# Shaping a minibinder against the antitoxin HigA

The target is HigA, an HTH-type transcriptional regulator and antitoxin from Alphaproteobacteria: MKPIRTEADYDAAMEEVATLWGARSGTPKGDRLDVLATLIDVYEAKHHAMDAPDPIEAIKFRMEQQGMTRKDLEDIIGTRTRIAEVFNRKRGLSIDMIRRLHDRLGISAEVLIRPSRKEAA

The starting binder is a helical protein of 93 residues: LDLVTKFIISMEEALFADTLKDKIKAFKMGQKVLIKIFKKWGLPTEGLKDEGIEETLEAVKAVKDEEIRKEAKKLLYLFMRMKLKLKRELEAQ

The two are predicted to dock like this:
Amino acid sequence: MKPIRTEADYDAAMEEVATLWGARSGTPKGDRLDVLATLIDVYEAKHHAMDAPDPIEAIKFRMEQQGMTRKDLEDIIGTRTRIAEVFNRKRGLSIDMIRRLHDRLGISAEVLIRPSRKEAA
Amino acid sequence: LDLVTKFIISMEEALFADTLKDKIKAFKMGQKVLIKIFKKWGLPTEGLKDEGIEETLEAVKAVKDEEIRKEAKKLLYLFMRMKLKLKRELEAQ
């Protein structure tokens, strides 16, 4: 088993993961899969960080899943003006908004506190 | 909100949800979304539900449109990686 240094190495590793798919932990194939997954994790952290959408996109998706409208957010975020400012990314999420979004919509705190991707714009 | 964005949000929730139950729910939502994406692109979806992922990967590699091939590969790799992370957490219980 060799280190993953190039995209070709990465693709080969993922192809081998596909051949080992479903292998149980504690078996030779399962142990190999676990080692491959670890090597891939290291490579991806440097080269393929997940391009997670910002919190606004997560809120919109959860609203769609639950059939909610912006009016339904008034108890969570504030006035229609405040909601528009948040959705236009002119105003950040306060700690209280994050708590209510987490409690009422079930969105994880890690998703809601993600600020660095928005600031890159 | 397009389907790719919905899939990525689902995988992010599968990574960060507070409980294993919620991680599984998020992962299954992402699985449903990925199936819709692959159907739109004309790719087989059977492997996304079961252990036949190798056949799905081979189909992705055979896509002639470079943009669709690269995107499908990226999404399939993310799906595979999140499934592995979830499997590890389940087995750690």

The site has two main regions. Binder helices 3 and 4 lie against a hydrophobic patch around the target's Met14 and Trp21, bordered by acids such as Asp11, Asp41 and Glu44. Binder helix 1 runs along the target's Pro53, Glu57 and Phe61.

All structures here are models, and every effect on binding comes from a computed score rather than an experiment. Each variant is built on the current lead, initially the starting binder, and its substitutions are carried forward only if it outperforms that lead.

## Contacts on both sides of the site

What does Glu12→Gln/Ile53→Glu/Leu57→Gly/Leu84→Met do to the binder? Predicted affinity is about the same. Gln12 trades a salt bridge with the target's Arg114 for a hydrogen bond to the backbone of its Asp51. Binder positions 53 and 57 give up most of their packing, while Met84 moves from the target's Trp21 and Leu33 to its Val17 and Ala37. The whole binder also shifts, so gains and losses may be cancelling.

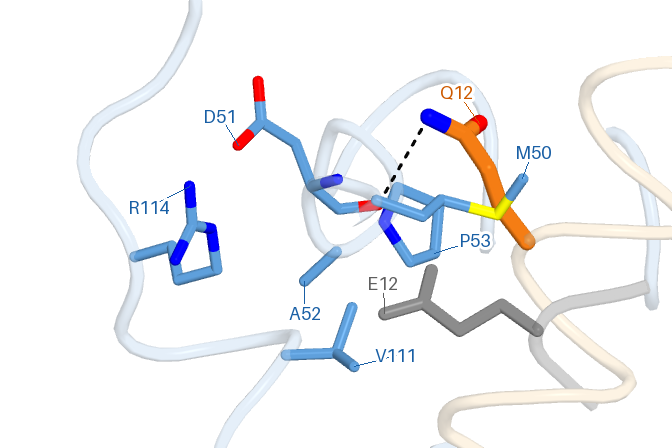
Glu12→Gln near the target's Asp51, Pro53 and Arg114, with the old side chain gray, the new one orange and target residues blue. Only one of the repeated predictions is pictured each time, with dashes for its possible hydrogen bonds; the discussion ignores those that don't recur across predictions.

How does Glu12→Asn/Glu13→Gln/Ile53→Val/Leu57→Ala compare? It is level with the current lead by the score. Asn12 also finds the backbone of the target's Asp51, and Gln13 drops the hydrogen bonds to the target's Ser108. Val53 preserves packing on the target's Ala18 and Trp21, whereas Ala57 loses contact with its Glu15. Neither helix 1 glutamate seems to need its charge, at least in this combination.

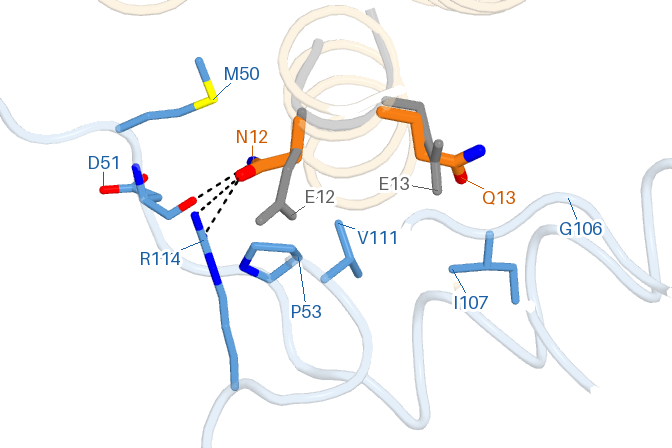
Glu12→Asn/Glu13→Gln, with target residues including Asp51, Ile107 and Arg114.

What follows from Lys6→Arg/Met29→Ala/Met80→Tyr/Glu91→Gln? The modelled interface deteriorates. The binder's Met80 spreads over the target's Met14, Val17, Ala18 and Trp21, but Tyr80 keeps only Trp21. Arg6 reproduces the lysine's contacts, Ala29 leaves the target's Phe61, and position 91 has little contact either way. A rigid ring may fit the patch less well than flexible methionine, though this variant cannot single it out.

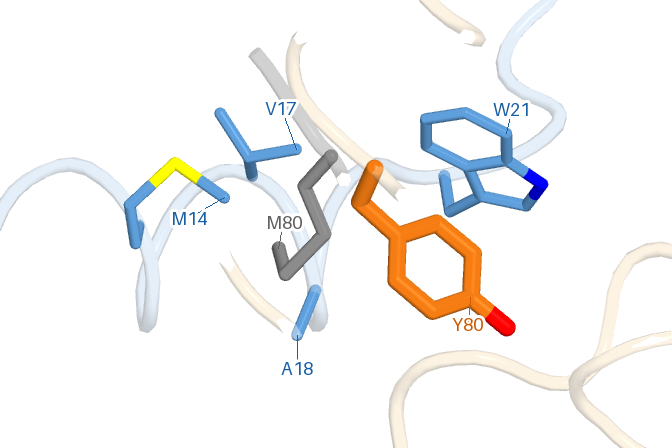
Met80→Tyr beside the target's Met14, Val17, Ala18 and Trp21.

## Polar contacts along the edges

Does Lys85→Arg, in binder helix 4, make a difference? It is computed to be neutral. Both side chains form a salt bridge with the target's Asp41, so either long, positive residue appears to serve.

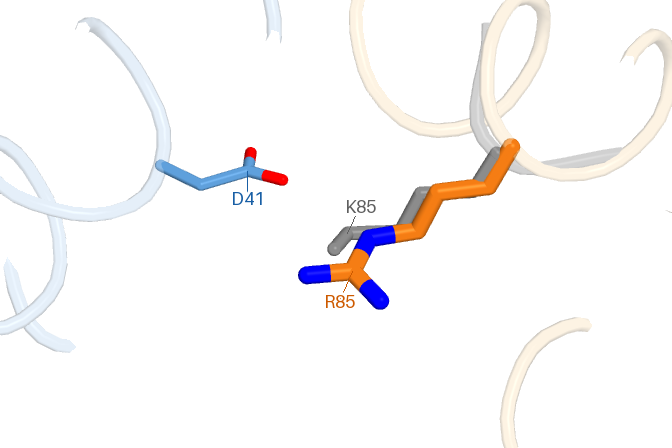
Lys85→Arg with the target's Asp41.

What about Glu13→Asp, in helix 1? This variant underperforms in silico. Glutamate packs against the target's Ile107 and hydrogen-bonds to its Ser108, while aspartate, one carbon shorter, pairs with its Arg62 instead. Since glutamine was tolerated earlier without those hydrogen bonds, side-chain length may matter more here than charge or any particular bond.

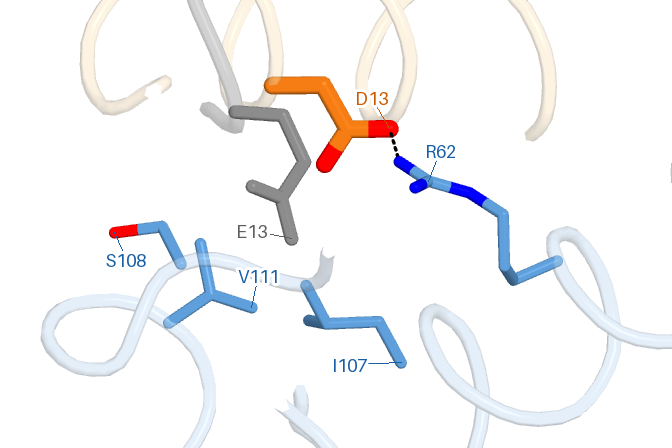
Glu13→Asp among the target's Arg62, Ile107, Ser108 and Val111.

How does Asp18→Glu fare in the loop after helix 1? Predicted affinity hardly moves. The aspartate's hydrogen bond to the target's His102 gives way to a glancing contact. An exposed bond like this competes with water, which may explain why it is worth little.

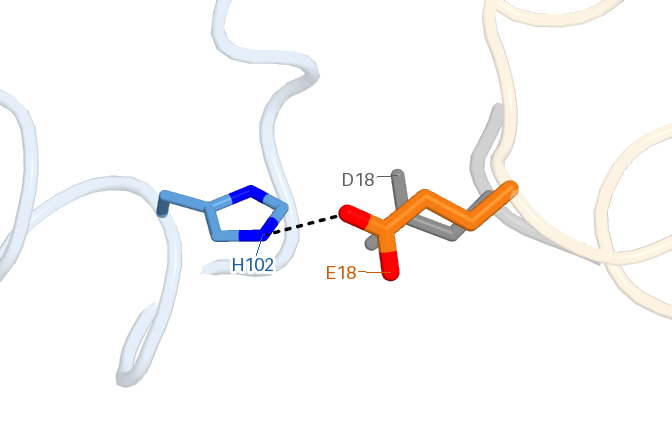
Asp18→Glu next to the target's His102.

What is the effect of Met29→Asn, in helix 2? The modelled interface holds steady. Methionine rests against the target's Phe61, whereas the shorter, polar asparagine has no lasting partner. That packing looks dispensable, which also makes Met29→Ala a less likely cause of the earlier decline.

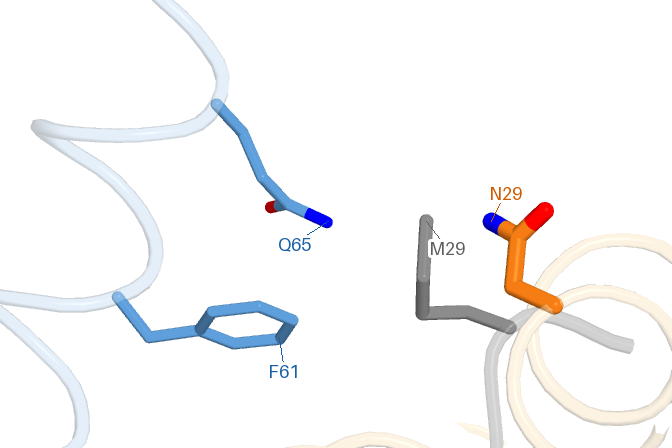
Met29→Asn near the target's Phe61 and Gln65.

## The Trp21 patch and the outlying contacts

What happens with Leu84→Ser, in helix 4? Predicted affinity is much lower. Leucine packs against the target's Trp21 and Leu33, and serine only grazes them and nearby Ala37. The likely cost is an underfilled hydrophobic patch, with a hydroxyl where nonpolar bulk used to be.

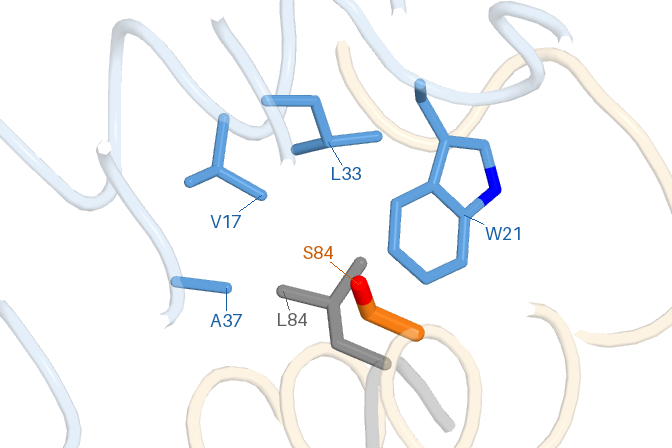
Leu84→Ser facing the target's Val17, Trp21, Leu33 and Ala37.

And the charge reversal Asp18→Lys? It ties with the current lead in silico. Lysine loses the hydrogen bond to the target's His102 and finds no replacement. Together with the glutamate result, this suggests that the loop position is indifferent to charge.

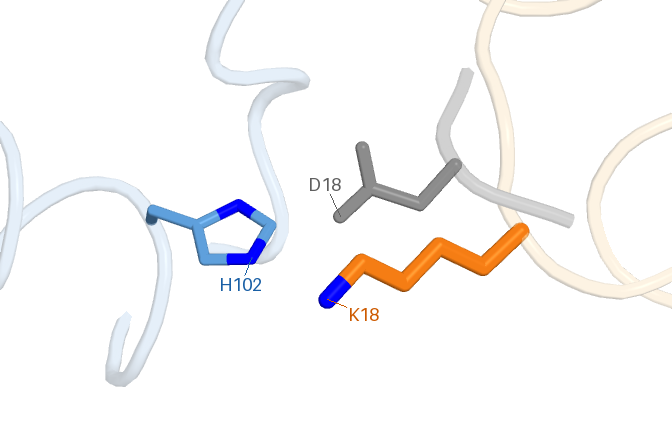
Asp18→Lys with the target's His102.

Where does Phe16→His/Leu57→Glu/Arg81→Ala/Lys87→Glu leave the binder? It is inferior by the score. Arg81 lays its chain against the target's Met14 and Ile40 and forms salt bridges with Asp41 and Glu44, nearly all of which alanine forfeits. Glu87 loses a hydrogen bond to the backbone of the target's Ala23, while His16 and the binder's Glu57 keep their predecessors' partners. Arginine is the most conspicuous loss, but added negative charge facing an acidic target could also contribute.

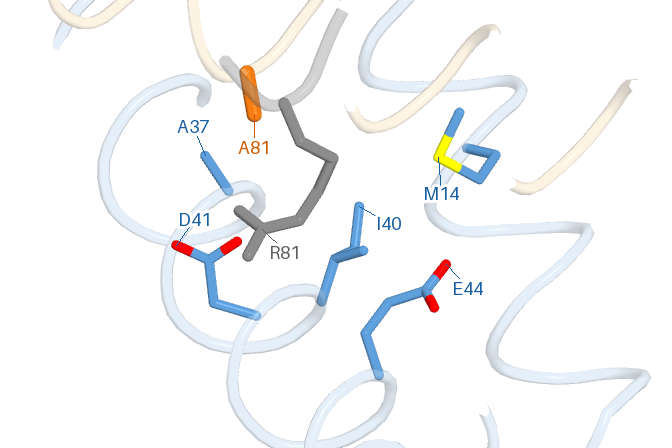
Arg81→Ala with the target's Met14, Ile40, Asp41 and Glu44.

Does Leu1→Ile, at the binder's N-terminus, matter? The computed effect is negligible. Isoleucine keeps the packing on the target's Glu57 and Phe61 and adds Lys60. Chain ends tend to be mobile, so an extra contact there may count for little.

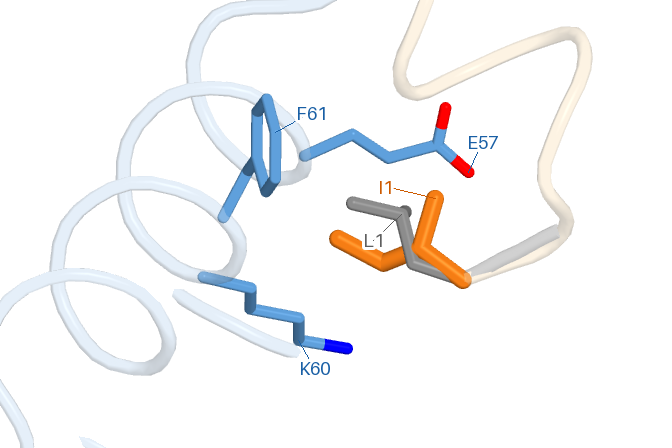
Leu1→Ile beside the target's Glu57, Lys60 and Phe61.

What does Leu84→Ala do? It is computed to be strongly unfavorable. The binder can no longer be placed reliably on the target, so there are no new contacts to interpret. Alanine is nonpolar and suits helices, which suggests that it shares serine's problem of being too small to cover the surface by the target's Trp21.

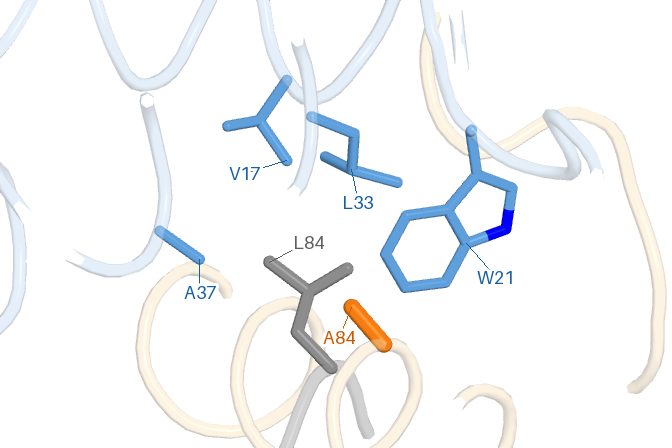
The site of Leu84→Ala, with the target's Val17, Trp21, Leu33 and Ala37.

How does Leu15→Arg/Val33→Ile/Leu84→Ile/Lys85→Arg perform? It outperforms in silico and becomes the current lead, with all four substitutions carried forward. Ile84 keeps hydrophobic bulk on the target's Trp21, and Arg85 keeps the salt bridge to its Asp41. Ile33 just reaches the target's Phe61, while position 15 has no steady partner before or after. The binder's Arg88 loses its salt bridge to the target's Asp34. These contacts do not explain the gain, and the only substitution tested alone, Lys85→Arg, was neutral.

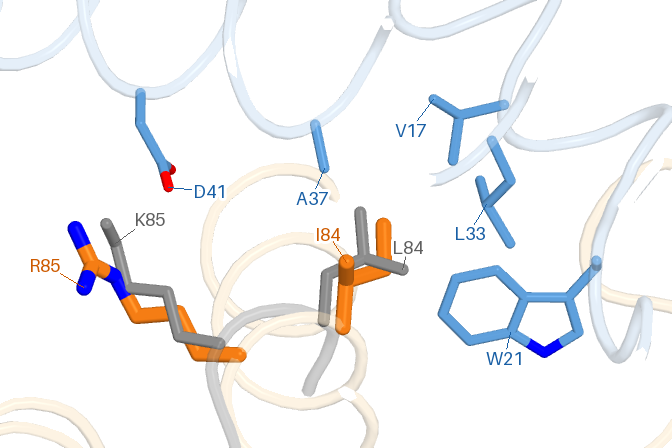
Leu84→Ile/Lys85→Arg with target residues including Trp21, Leu33 and Asp41.

## The acidic border and the Pro53 surface

What comes of Lys6→Glu/Glu54→Gln/Arg81→Asn/Lys87→Glu? Predicted affinity is lower. In the current lead, Arg81 hydrogen-bonds to the target's Tyr10, packs on Met14 and Ile40 and pairs with Glu44, whereas asparagine hardly reaches this surface. Glu6 turns a salt bridge with the target's Glu64 into a meeting of like charges, and Glu87 again loses the backbone hydrogen bond. Gln54 packs as before. Removing positive charge at several points plausibly adds up.

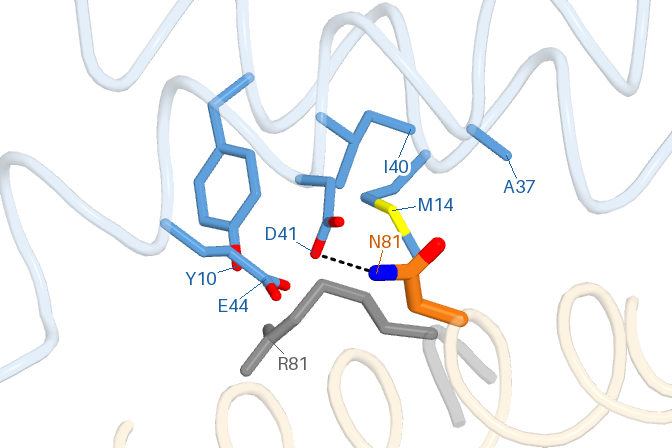
Arg81→Asn among the target's Tyr10, Met14, Ile40 and Glu44.

How does Thr5→Arg/Ile53→Leu/Arg81→His/Glu91→Thr turn out? The combination is computed to be unfavorable. His81 hydrogen-bonds to the target's Asp41 and Glu44, but lacks arginine's salt bridge and its contacts with Tyr10 and Met14. Arg5 pairs with the target's Glu57 at the price of approaching its Arg117. Leu53 packs as isoleucine did, and Thr91 loses a hydrogen bond to the target's Ser25. Histidine, shorter and mostly uncharged, may be an incomplete stand-in, although its effect is not isolated.

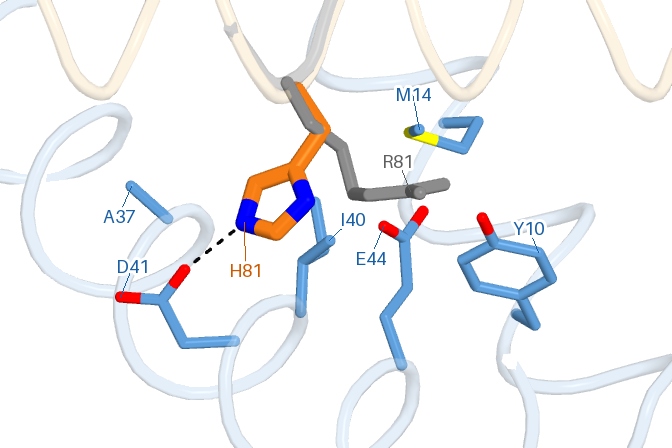
Arg81→His with the target's Tyr10, Met14, Asp41 and Glu44.

What is the result of Ile8→Val/Glu13→Asn/Asp18→Asn/Tyr77→Ile? The variant underperforms badly in silico, and its position on the target is uncertain. In the current lead, Tyr77 packs on the target's Tyr10, Asp11 and Met14 and hydrogen-bonds to Asp11, a dual role that isoleucine cannot fill. Ile8, which rests on the target's Pro53, and Glu13, which bonds to the backbone of its Ser108, are both shortened. Any of these could contribute, while position 18 has already appeared tolerant.

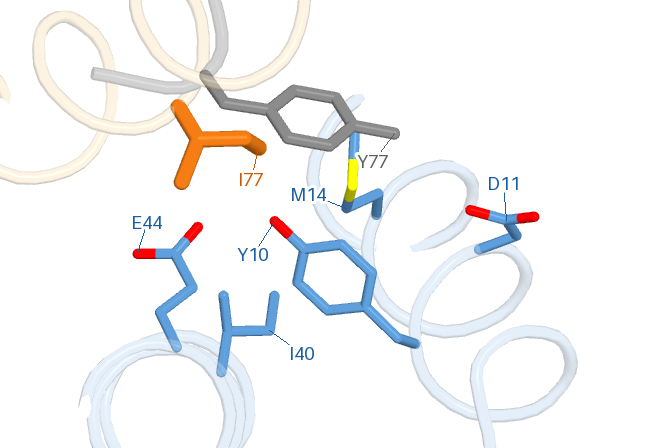
The site of Tyr77→Ile, with the target's Tyr10, Asp11, Met14, Ile40 and Glu44.

What does Glu12→Tyr bring to helix 1? The modelled interface improves, and this variant becomes the current lead. Glutamate touches the target's Pro53 and pairs with its Arg114. Tyrosine gives up that salt bridge but lies across the target's Met50, Asp51, Ala52, Pro53 and Val111. A broad ring probably buries this largely nonpolar surface better than glutamate, glutamine or asparagine can. As the only substitution, it earns the credit.

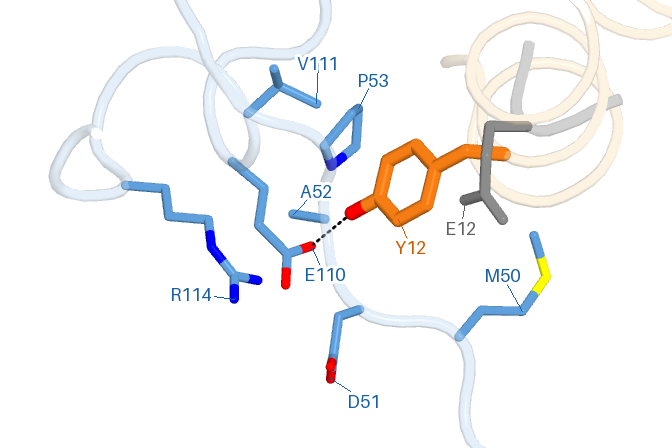
Glu12→Tyr with target residues including Met50, Ala52, Pro53, Val111 and Arg114.

How does Glu13→Asp/Glu51→Ser/Glu54→Leu/Tyr77→Ala measure up? It is far inferior by the score. Ala77 still touches the target's Met14 but loses the packing on Tyr10 and the hydrogen bond to Asp11, and the binder's Arg81 also slips off Met14. Ser51 leaves the target's Gly22, and Leu54 packs as before. Asp13 retains the current lead's salt bridge to the target's Arg62, but it was unfavorable alone earlier, so the missing tyrosine cannot be assigned all the blame.

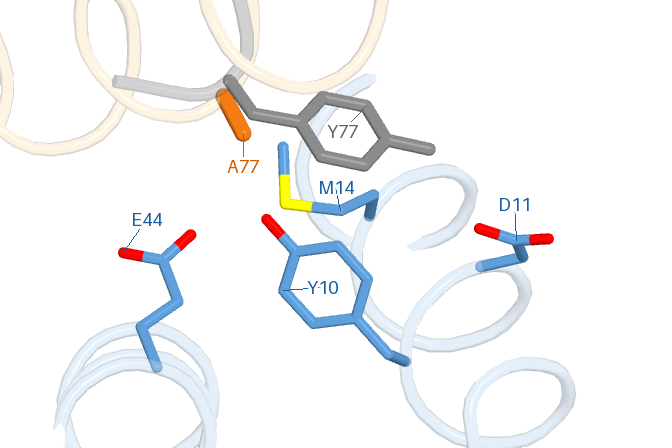
Tyr77→Ala beside the target's Tyr10, Asp11, Met14 and Glu44.

What happens with Ser10→Asp/Glu54→Leu/Met80→Phe/Arg81→Met? Predicted affinity is lower. Met81 preserves packing on the target's Met14 and Ile40 but cannot form the salt bridge with Glu44. Phe80 loses the target's Met14, and the binder's Ile53 comes away from Trp21. Asp10 gains a salt bridge with the target's Arg62, and Leu54 keeps the same partners. Packing alone may be insufficient at position 81, though the ring at 80 is another candidate.

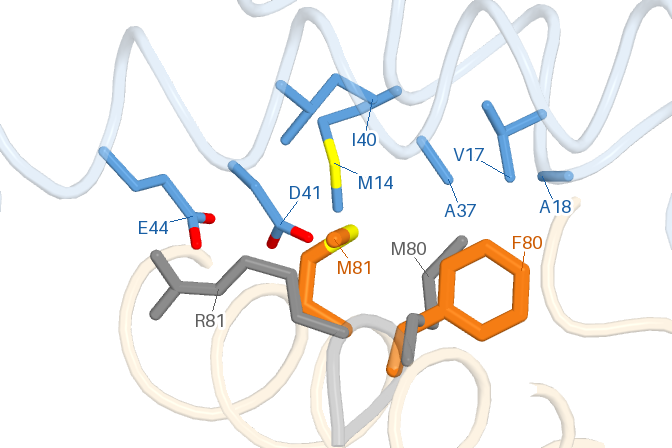
Met80→Phe/Arg81→Met with target residues including Met14, Val17, Ile40 and Glu44.

## What HigA wants from a binder

The best design carries Glu12→Tyr/Leu15→Arg/Val33→Ile/Leu84→Ile/Lys85→Arg. Its interface is modelled with confidence, and its predicted affinity is much higher than that of the starting binder.

Its sequence is: LDLVTKFIISMYEARFADTLKDKIKAFKMGQKILIKIFKKWGLPTEGLKDEGIEETLEAVKAVKDEEIRKEAKKLLYLFMRMKIRLKRELEAQ

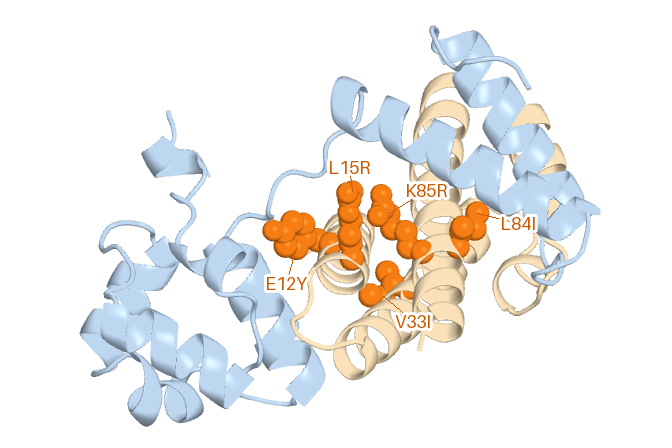
The final complex, with the target pale blue, the binder pale orange and side chains that differ from the start as orange spheres.

On binder helix 4, the predictions favor a sizeable hydrophobic residue at position 84, against the target's Trp21. Leucine and isoleucine serve, and methionine is tolerated in one combination. They also favor keeping Tyr77 by the target's Tyr10 and Asp11, flexible Met80 on the hydrophobic patch, and Arg81, which joins packing to a salt bridge with the target's Glu44. Every variant replacing one of these three scores lower, though always with other substitutions present. Position 85 accepts lysine or arginine opposite the target's Asp41.

On helix 1, the predictions favor tyrosine at position 12, covering the target surface around Pro53 and Val111, and a side chain of glutamate's length at 13. Binder positions 1, 18 and 29 look more permissive.

The clearest things to avoid, by the score, are small residues at 84 and aspartate at 13. With less certainty, the predictions also argue against aromatic rings at 80 and against turning the binder's lysines at 6 and 87 into acids.